Researcher: A methionine sits midway along a helical stretch of this site, flanked by oily and acidic side chains. The target is a Flavobacteriaceae response regulator with a CheY-like receiver domain and a winged-helix DNA-binding domain.

The target portion used is: MNKILIVEDDHNLGIMIEEMLGFSGYNVMLSRKPLNTNEDIIKHDIKLVLLDKLIYGVDGTDVCAKIRKTAATSKTPVLMMSALSNARENCMKAGASDFISKPFDMADLIAKIEQLLPK

The starting 63-residue minibinder is: MSAKEKVAAELKEAIKAKDRHGIEAFNPLELLEKLKRLERKYGNPLTGEEIKAVVRQAMEEVK

Folding the sequences together gives this model.
Amino acid sequence: MNKILIVEDDHNLGIMIEEMLGFSGYNVMLSRKPLNTNEDIIKHDIKLVLLDKLIYGVDGTDVCAKIRKTAATSKTPVLMMSALSNARENCMKAGASDFISKPFDMADLIAKIEQLLPK
Amino acid sequence: MSAKEKVAAELKEAIKAKDRHGIEAFNPLELLEKLKRLERKYGNPLTGEEIKAVVRQAMEEVK
Repeated sequence: MNKILIVEDDHNLGIMIEEMLGFSGYNVMLSRKPLNTNEDIIKHDIKLVLLDKLIYGVDGTDVCAKIRKTAATSKTPVLMMSALSNARENCMKAGASDFISKPFDMADLIAKIEQLLPK
Repeated sequence: MSAKEKVAAELKEAIKAKDRHGIEAFNPLELLEKLKRLERKYGNPLTGEEIKAVVRQAMEEVK
């Protein structure tokens, strides 16, 4: 019932994450359009956003900040991911709910999602 | 077997080499790198829909 939005520019990585989460019982939607994220959250009643920090040269922290500034989406959980070892601080400053380092295994991703999804 | 069929078959076997309880230990970036190596080896990339089908089928087969 809780829909998760994946915002990722590597289409094949996004597909693999989507299929693995789907097999684990999550309802998942994939986006490669970071500038549409607020609209997607509202239109599809997204309960958590999994957001890559770097998306076709778009900084995901700017996307996260816009989510926080928009009243309809301001409390939506945002889990940011990045391969940059020191990106956590910038993600959290932008308003991310939590951060996960790439590479990750699915157990770590699912644990973070479960901590953030509304019950 | 076509080049695409070889890529799909080898990716499927890599997924199936883990038991069902091992899916949470899967590293999506590792699988992506294996897919890229297979696509270079055989020269014909899978589409997104073909990747979905291979992953889904492999998961169903180990269930």

Modeller: That methionine is the target's Met16. Every structure here is modelled, and every verdict on binding is a prediction from the model, not a measurement. Edited residues belong to the binder, and the residues they touch to the target.

Researcher: The first trial pairs L31M with L32H in binder helix 2, where Leu31 touches Met16 and Leu32 touches Asn12. Would this variant outcompete the starting design?

Modeller: Plausibly not; they are predicted to be evenly matched. Met31 keeps Met16, while His32 keeps Asn12, reaches Leu13 and hydrogen-bonds to Asp10. That bond may only repay the cost of stripping water from polar groups. The start remains the parent sequence, the one the next edit builds on.

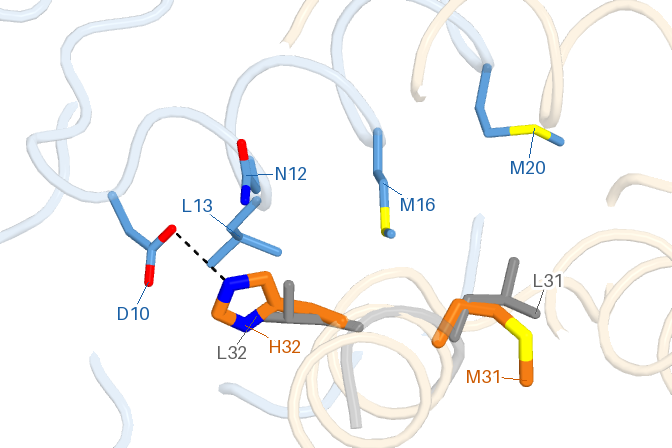
L31M and L32H near target Asp10, Asn12, Leu13 and Met16, with old side chains gray, new ones orange and target residues blue. Here and below, any dashes link polar atoms that lie close in one sampled model; a bond that most other predictions lack is treated as absent in the text.

Researcher: Leu29 lies against Leu13 and the loop residues Lys102, Pro103 and Phe104; Met59, in helix 3, meets Phe23. Which direction does affinity move with L29F and M59Y?

Modeller: Upward, in the prediction, and both edits carry forward. Each ring keeps its predecessor's partners and may cover them more fully, though the two contributions can't be separated.

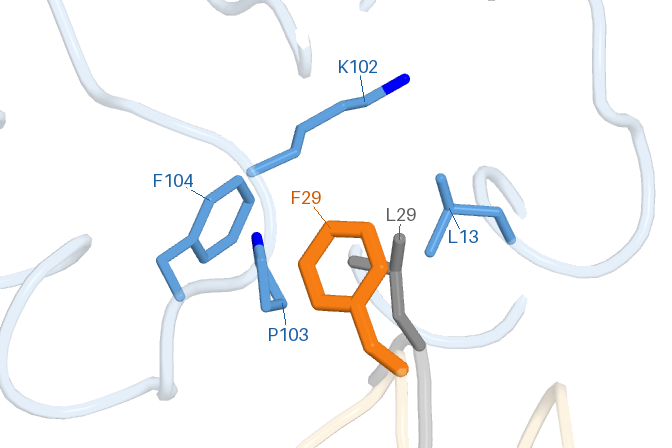
L29F beside target Leu13, Lys102, Pro103 and Phe104.

Researcher: Lys52 in helix 3 touches Ile15 and Glu19 and forms a salt bridge with Glu18. Does K52R strengthen binding?

Modeller: No, predicted binding stays about the same, so lysine stays. Arginine bridges to both glutamates, but charge pairs competing with water may add little.

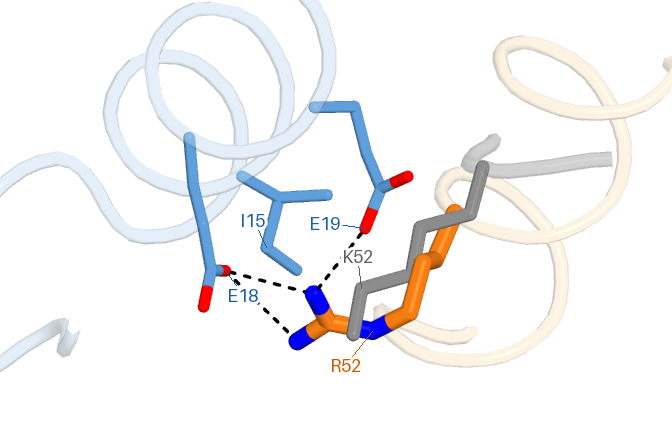
K52R beside target Ile15, Glu18 and Glu19.

Researcher: The binder's Asp19, in helix 1, has no lasting contact with the target. How's binding affected by D19L?

Modeller: Positively, by the prediction, and the edit is kept. Leu19 reaches Met20, whose oily side chain probably suits leucine better than a carboxylate. Removing a negative charge may also help against this acidic target helix.

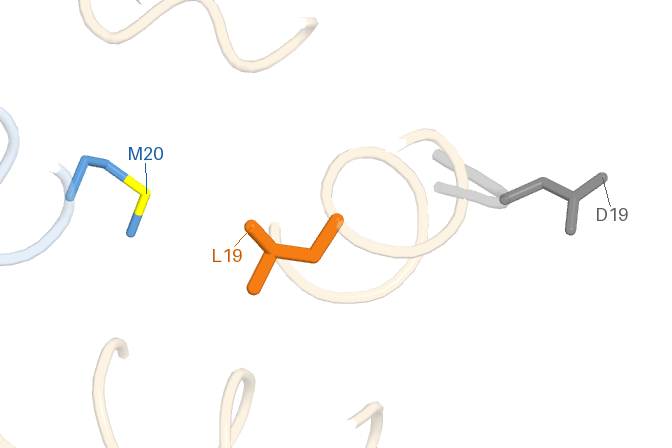
D19L beside target Met20, with the old binder laid onto the new pose.

Researcher: Phe29 rests on Leu13 and the target loop, and Val55 in helix 3 on Glu19 and Phe23. With F29L and V55A, does the variant bind more tightly than the parent sequence?

Modeller: No, less tightly, as modelled, and neither edit is kept. Both smaller residues retain their partners but probably fill the space less well. Binder Leu19 also loses Met20. Either edit could be responsible.

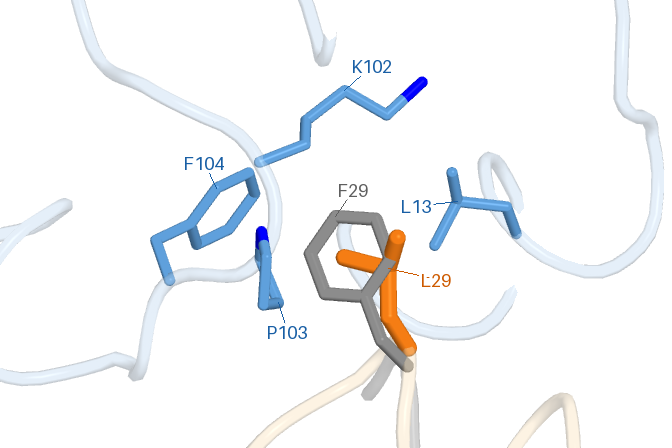
F29L beside target Leu13, Lys102, Pro103 and Phe104.

Researcher: Leu32 now touches Asn12 and Leu13. Is the L32Y variant a stronger binder than the parent sequence, or a weaker one?

Modeller: A weaker one in the prediction, so leucine stays. Tyr32 keeps both partners and hydrogen-bonds to Asp10, but binder Ile23 loses Met20 and binder Pro28 loses Leu13. The large ring may nudge other residues out of place.

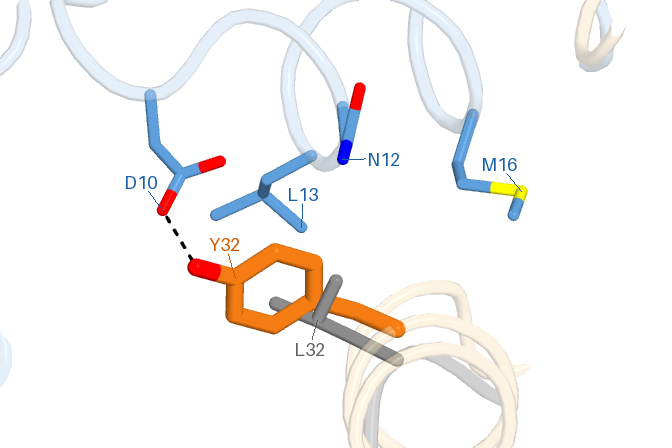
L32Y among target Asp10, Asn12, Leu13 and Met16.

Researcher: Phe26, in the binder's loop, leans on Met20 and Met106 and shares a backbone hydrogen bond with Met106. Would F26Y outcompete the parent sequence?

Modeller: No, it is expected to lose, and is dropped. Tyr26 keeps those contacts and adds Met16, but binder Glu24 loses its backbone bond to Ala107, and binder Ile23 shifts from Met20 to Met106. Accommodating a hydroxyl among methionines may disturb the loop.

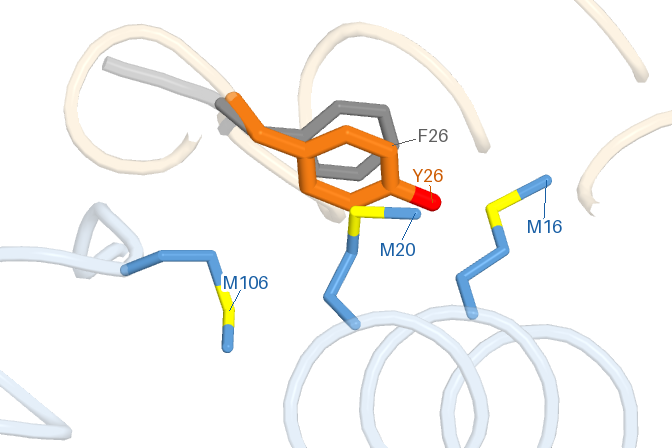
F26Y among target Met16, Met20 and Met106.

Researcher: Val55 touches Glu19 and Phe23. Which way does affinity move with V55M?

Modeller: Upward, as computed, giving a new parent sequence. Met55 keeps both and extends to Met16 and Met20, so it likely fills hydrophobic space that valine leaves open.

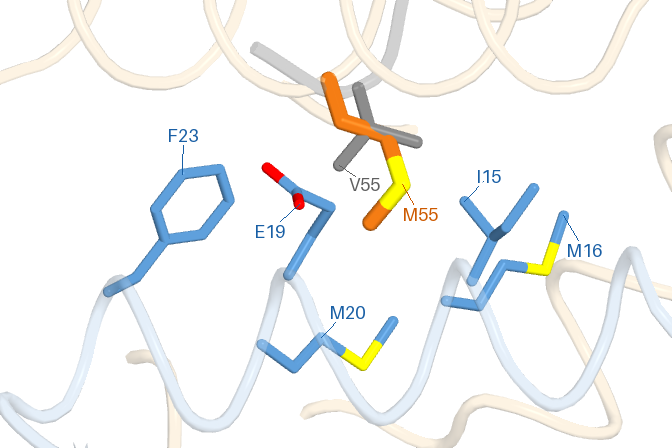
V55M among target Met16, Glu19, Met20 and Phe23.

Researcher: A helical turn away, Ile51 touches Asn12 and Ile15. Does I51L, together with M55I at that new methionine, strengthen binding?

Modeller: Yes, it strengthens predicted binding, and both carry forward. Leu51 adds Met16, while Ile55 gives up Met20 but holds Met16, Glu19 and Phe23. The pair may fit around Met16 more snugly, though neither earns the credit alone.

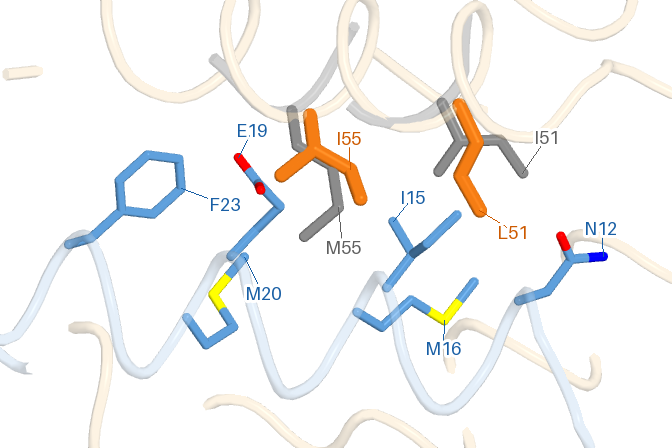
I51L and M55I along target Asn12, Ile15, Met16, Glu19, Met20 and Phe23.

Researcher: So Leu51 covers Asn12, Ile15 and Met16, and Ile55 covers Met16, Glu19 and Phe23. How's binding affected by L51F with I55V?

Modeller: Negatively, in the model, so the parent sequence stands. Both positions keep their partners, but in binder helix 2, Pro28 loses Ile17, Leu32 trades Met16 for Leu13, and Leu35 loses Asn12. Crowding by the ring or a gap beside valine could explain it.

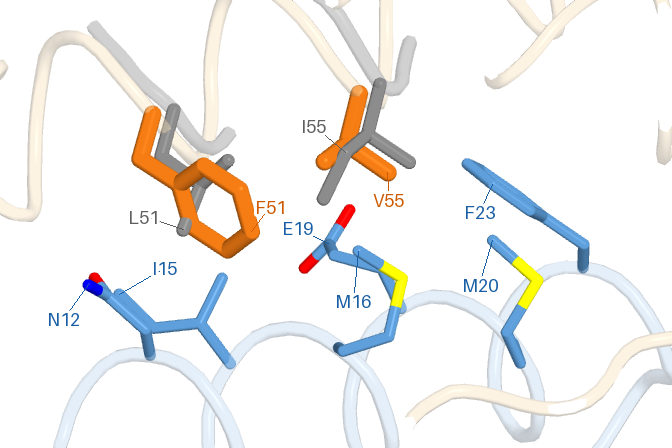
L51F and I55V along target Asn12, Ile15, Met16, Glu19 and Phe23.

Researcher: Leu32 currently sits against Asn12 and Met16. Does the L32K variant bind more tightly than the parent sequence?

Modeller: No, about as tightly, by the prediction, and it isn't adopted. Lys32 keeps Met16 and exchanges Asn12 for a salt bridge with Asp10. Its slender hydrocarbon stem probably stands in for leucine, with little net gain from the charge.

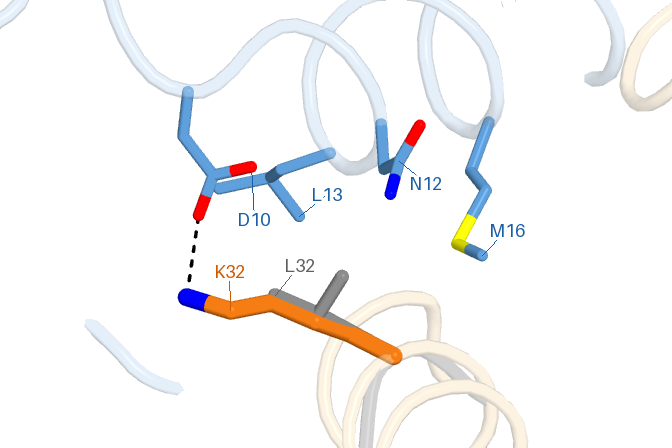
L32K among target Asp10, Asn12, Leu13 and Met16.

Researcher: Glu24, in the binder's loop, touches Ala107, and their backbones share a hydrogen bond. Does E24G make a stronger binder or a weaker one?

Modeller: Neither; predicted binding is equivalent, and glutamate stays. Glycine no longer nestles against Ala107 but preserves the hydrogen bond, suggesting that the backbone matters more here than the glutamate side chain.

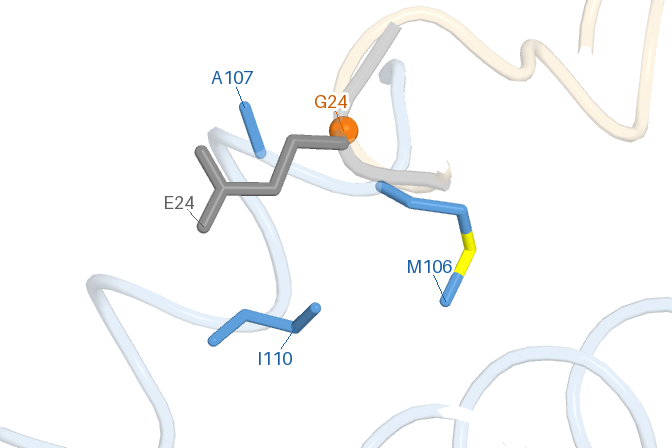
E24G near target Met106, Ala107 and Ile110.

Researcher: In this parent sequence, Lys52 touches Ile15 and pairs with Glu18. Would K52R outcompete it?

Modeller: Plausibly not; the models look evenly matched, and lysine is retained. Arginine again adds a salt bridge to Glu19, apparently worth little in either background.

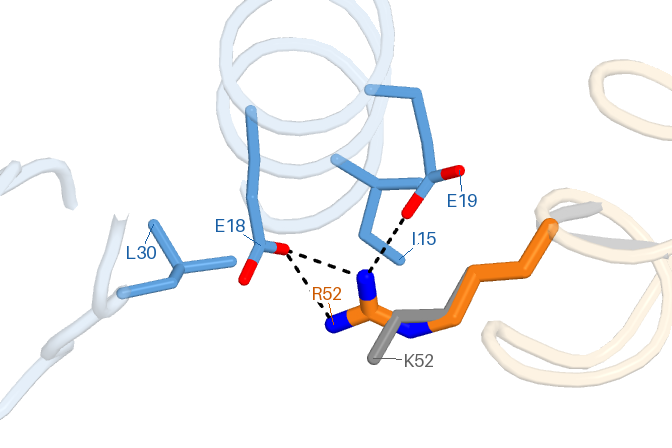
K52R near target Ile15, Glu18, Glu19 and Leu30.

Researcher: Which direction does affinity move with L32F, replacing the leucine that touches Asn12 and Met16?

Modeller: Downward, as predicted, so the edit is discarded. Phe32 touches Asp10, Asn12 and Leu13 but leaves Met16, and binder Pro28 loses Leu13, just as with tyrosine. That points to the bulk of a six-membered ring, since the smaller histidine is tolerated alongside L31M.

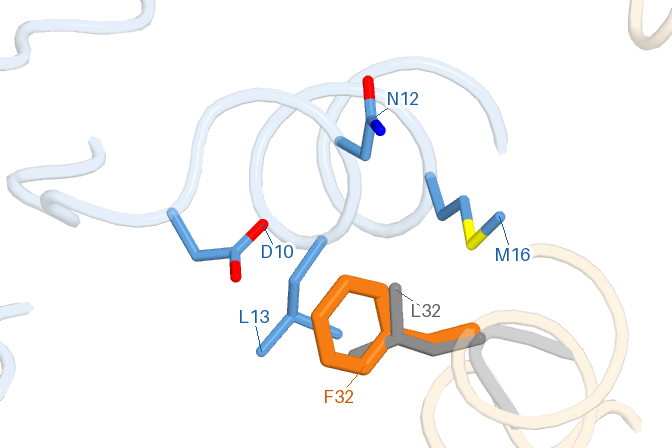
L32F among target Asp10, Asn12, Leu13 and Met16.

Researcher: Ile55 meets Met16, Glu19 and Phe23. Does I55L strengthen binding?

Modeller: No, computed binding stays about the same, and isoleucine remains. Leu55 keeps Met16 and Glu19 but loses Phe23, while binder Ile23 loses Met20. Similar hydrophobic volume may matter more here than where the side chain branches.

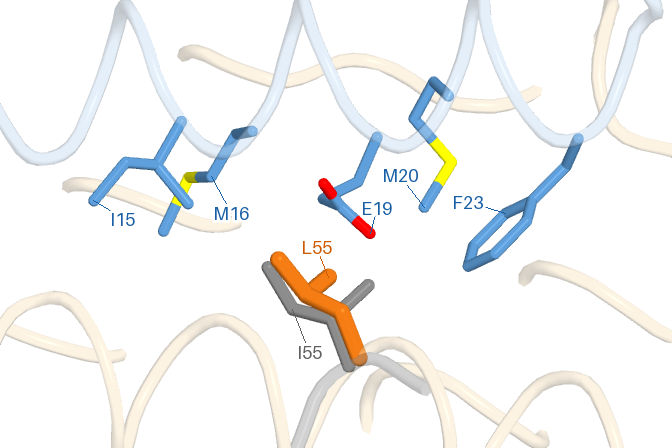
I55L among target Met16, Glu19, Met20 and Phe23.

Researcher: Glu24 holds Ala107, and Phe29 lies on Leu13, Lys102, Pro103 and Phe104. How's binding affected by E24R with F29H?

Modeller: Negatively, in the prediction, and both are dropped. Arg24 makes no consistent contact. His29 keeps the same partners and hydrogen-bonds to the Phe104 backbone, but binder Leu19 and Ile23 both lose Met20, and Ile23 also loses Phe23. A loosened loop or a more polar ring may be the cause; this trial can't distinguish them.

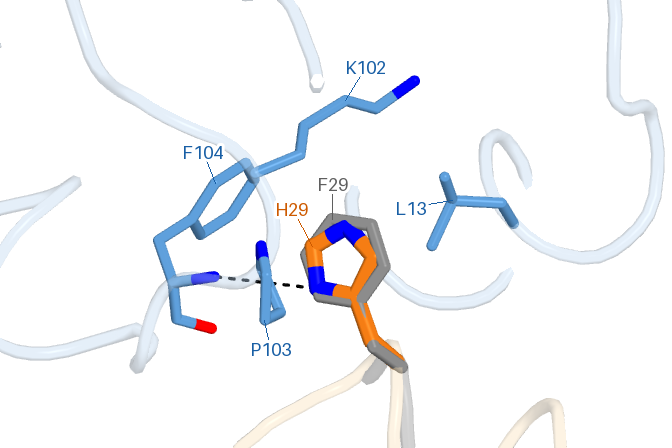
F29H beside target Leu13, Lys102, Pro103 and Phe104.

Researcher: Pro28, early in helix 2, touches Leu13, Ile17 and Met106. Does the P28V variant bind more tightly than the parent sequence?

Modeller: No, about as tightly, as modelled, so proline stays. Val28 touches Leu13 and Met16. Binder Leu19 and Ile23 lose Met20, and Ile23 takes over from binder Phe26 in leaning on Met106. The contacts don't explain why this reshuffling costs so little.

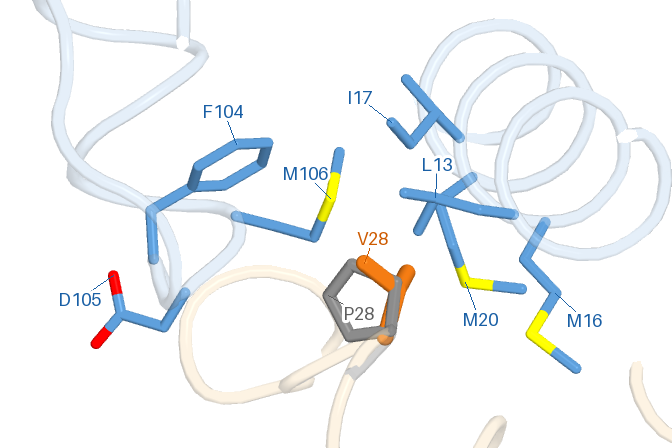
P28V among target Leu13, Met16, Ile17 and Met106.

Researcher: Which design comes out best overall?

Modeller: The one carrying D19L, L29F, I51L, V55I and M59Y relative to the start. It is predicted to bind far better than the start, with a confidently modelled interface.

Its sequence is: MSAKEKVAAELKEAIKAKLRHGIEAFNPFELLEKLKRLERKYGNPLTGEELKAVIRQAYEEVK

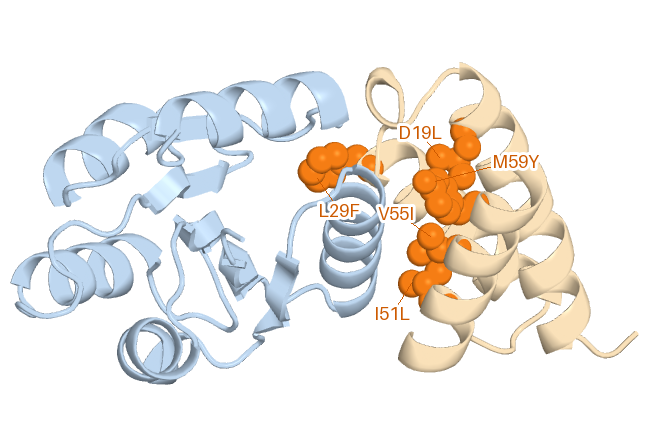
The final complex, with the target pale blue, the binder pale orange and side chains that differ from the start as orange spheres.

Researcher: What does this target want from a binder?

Modeller: The predictions favor well-fitted hydrophobic cover over the target's Met16, Met20 and Phe23. The clearest single-edit evidence is for leucine at binder position 19 and a side chain larger than valine at 55. Methionine shows that gain, while isoleucine and leucine serve about equally beside binder Leu51. Leu51 itself, Phe29 against the target's Leu13 and loop, and Tyr59 against its Phe23 are favored within paired edits. In the binder's loop, the models favor phenylalanine at 26 and intact backbone bonds to target Met106 and Ala107.

They argue against large rings at binder position 32, a hydroxyl on the ring at 26, and the pairs F29L with V55A, L51F with I55V, and E24R with F29H. Extra salt bridges from positions 32 and 52 are tolerated but bring no predicted gain.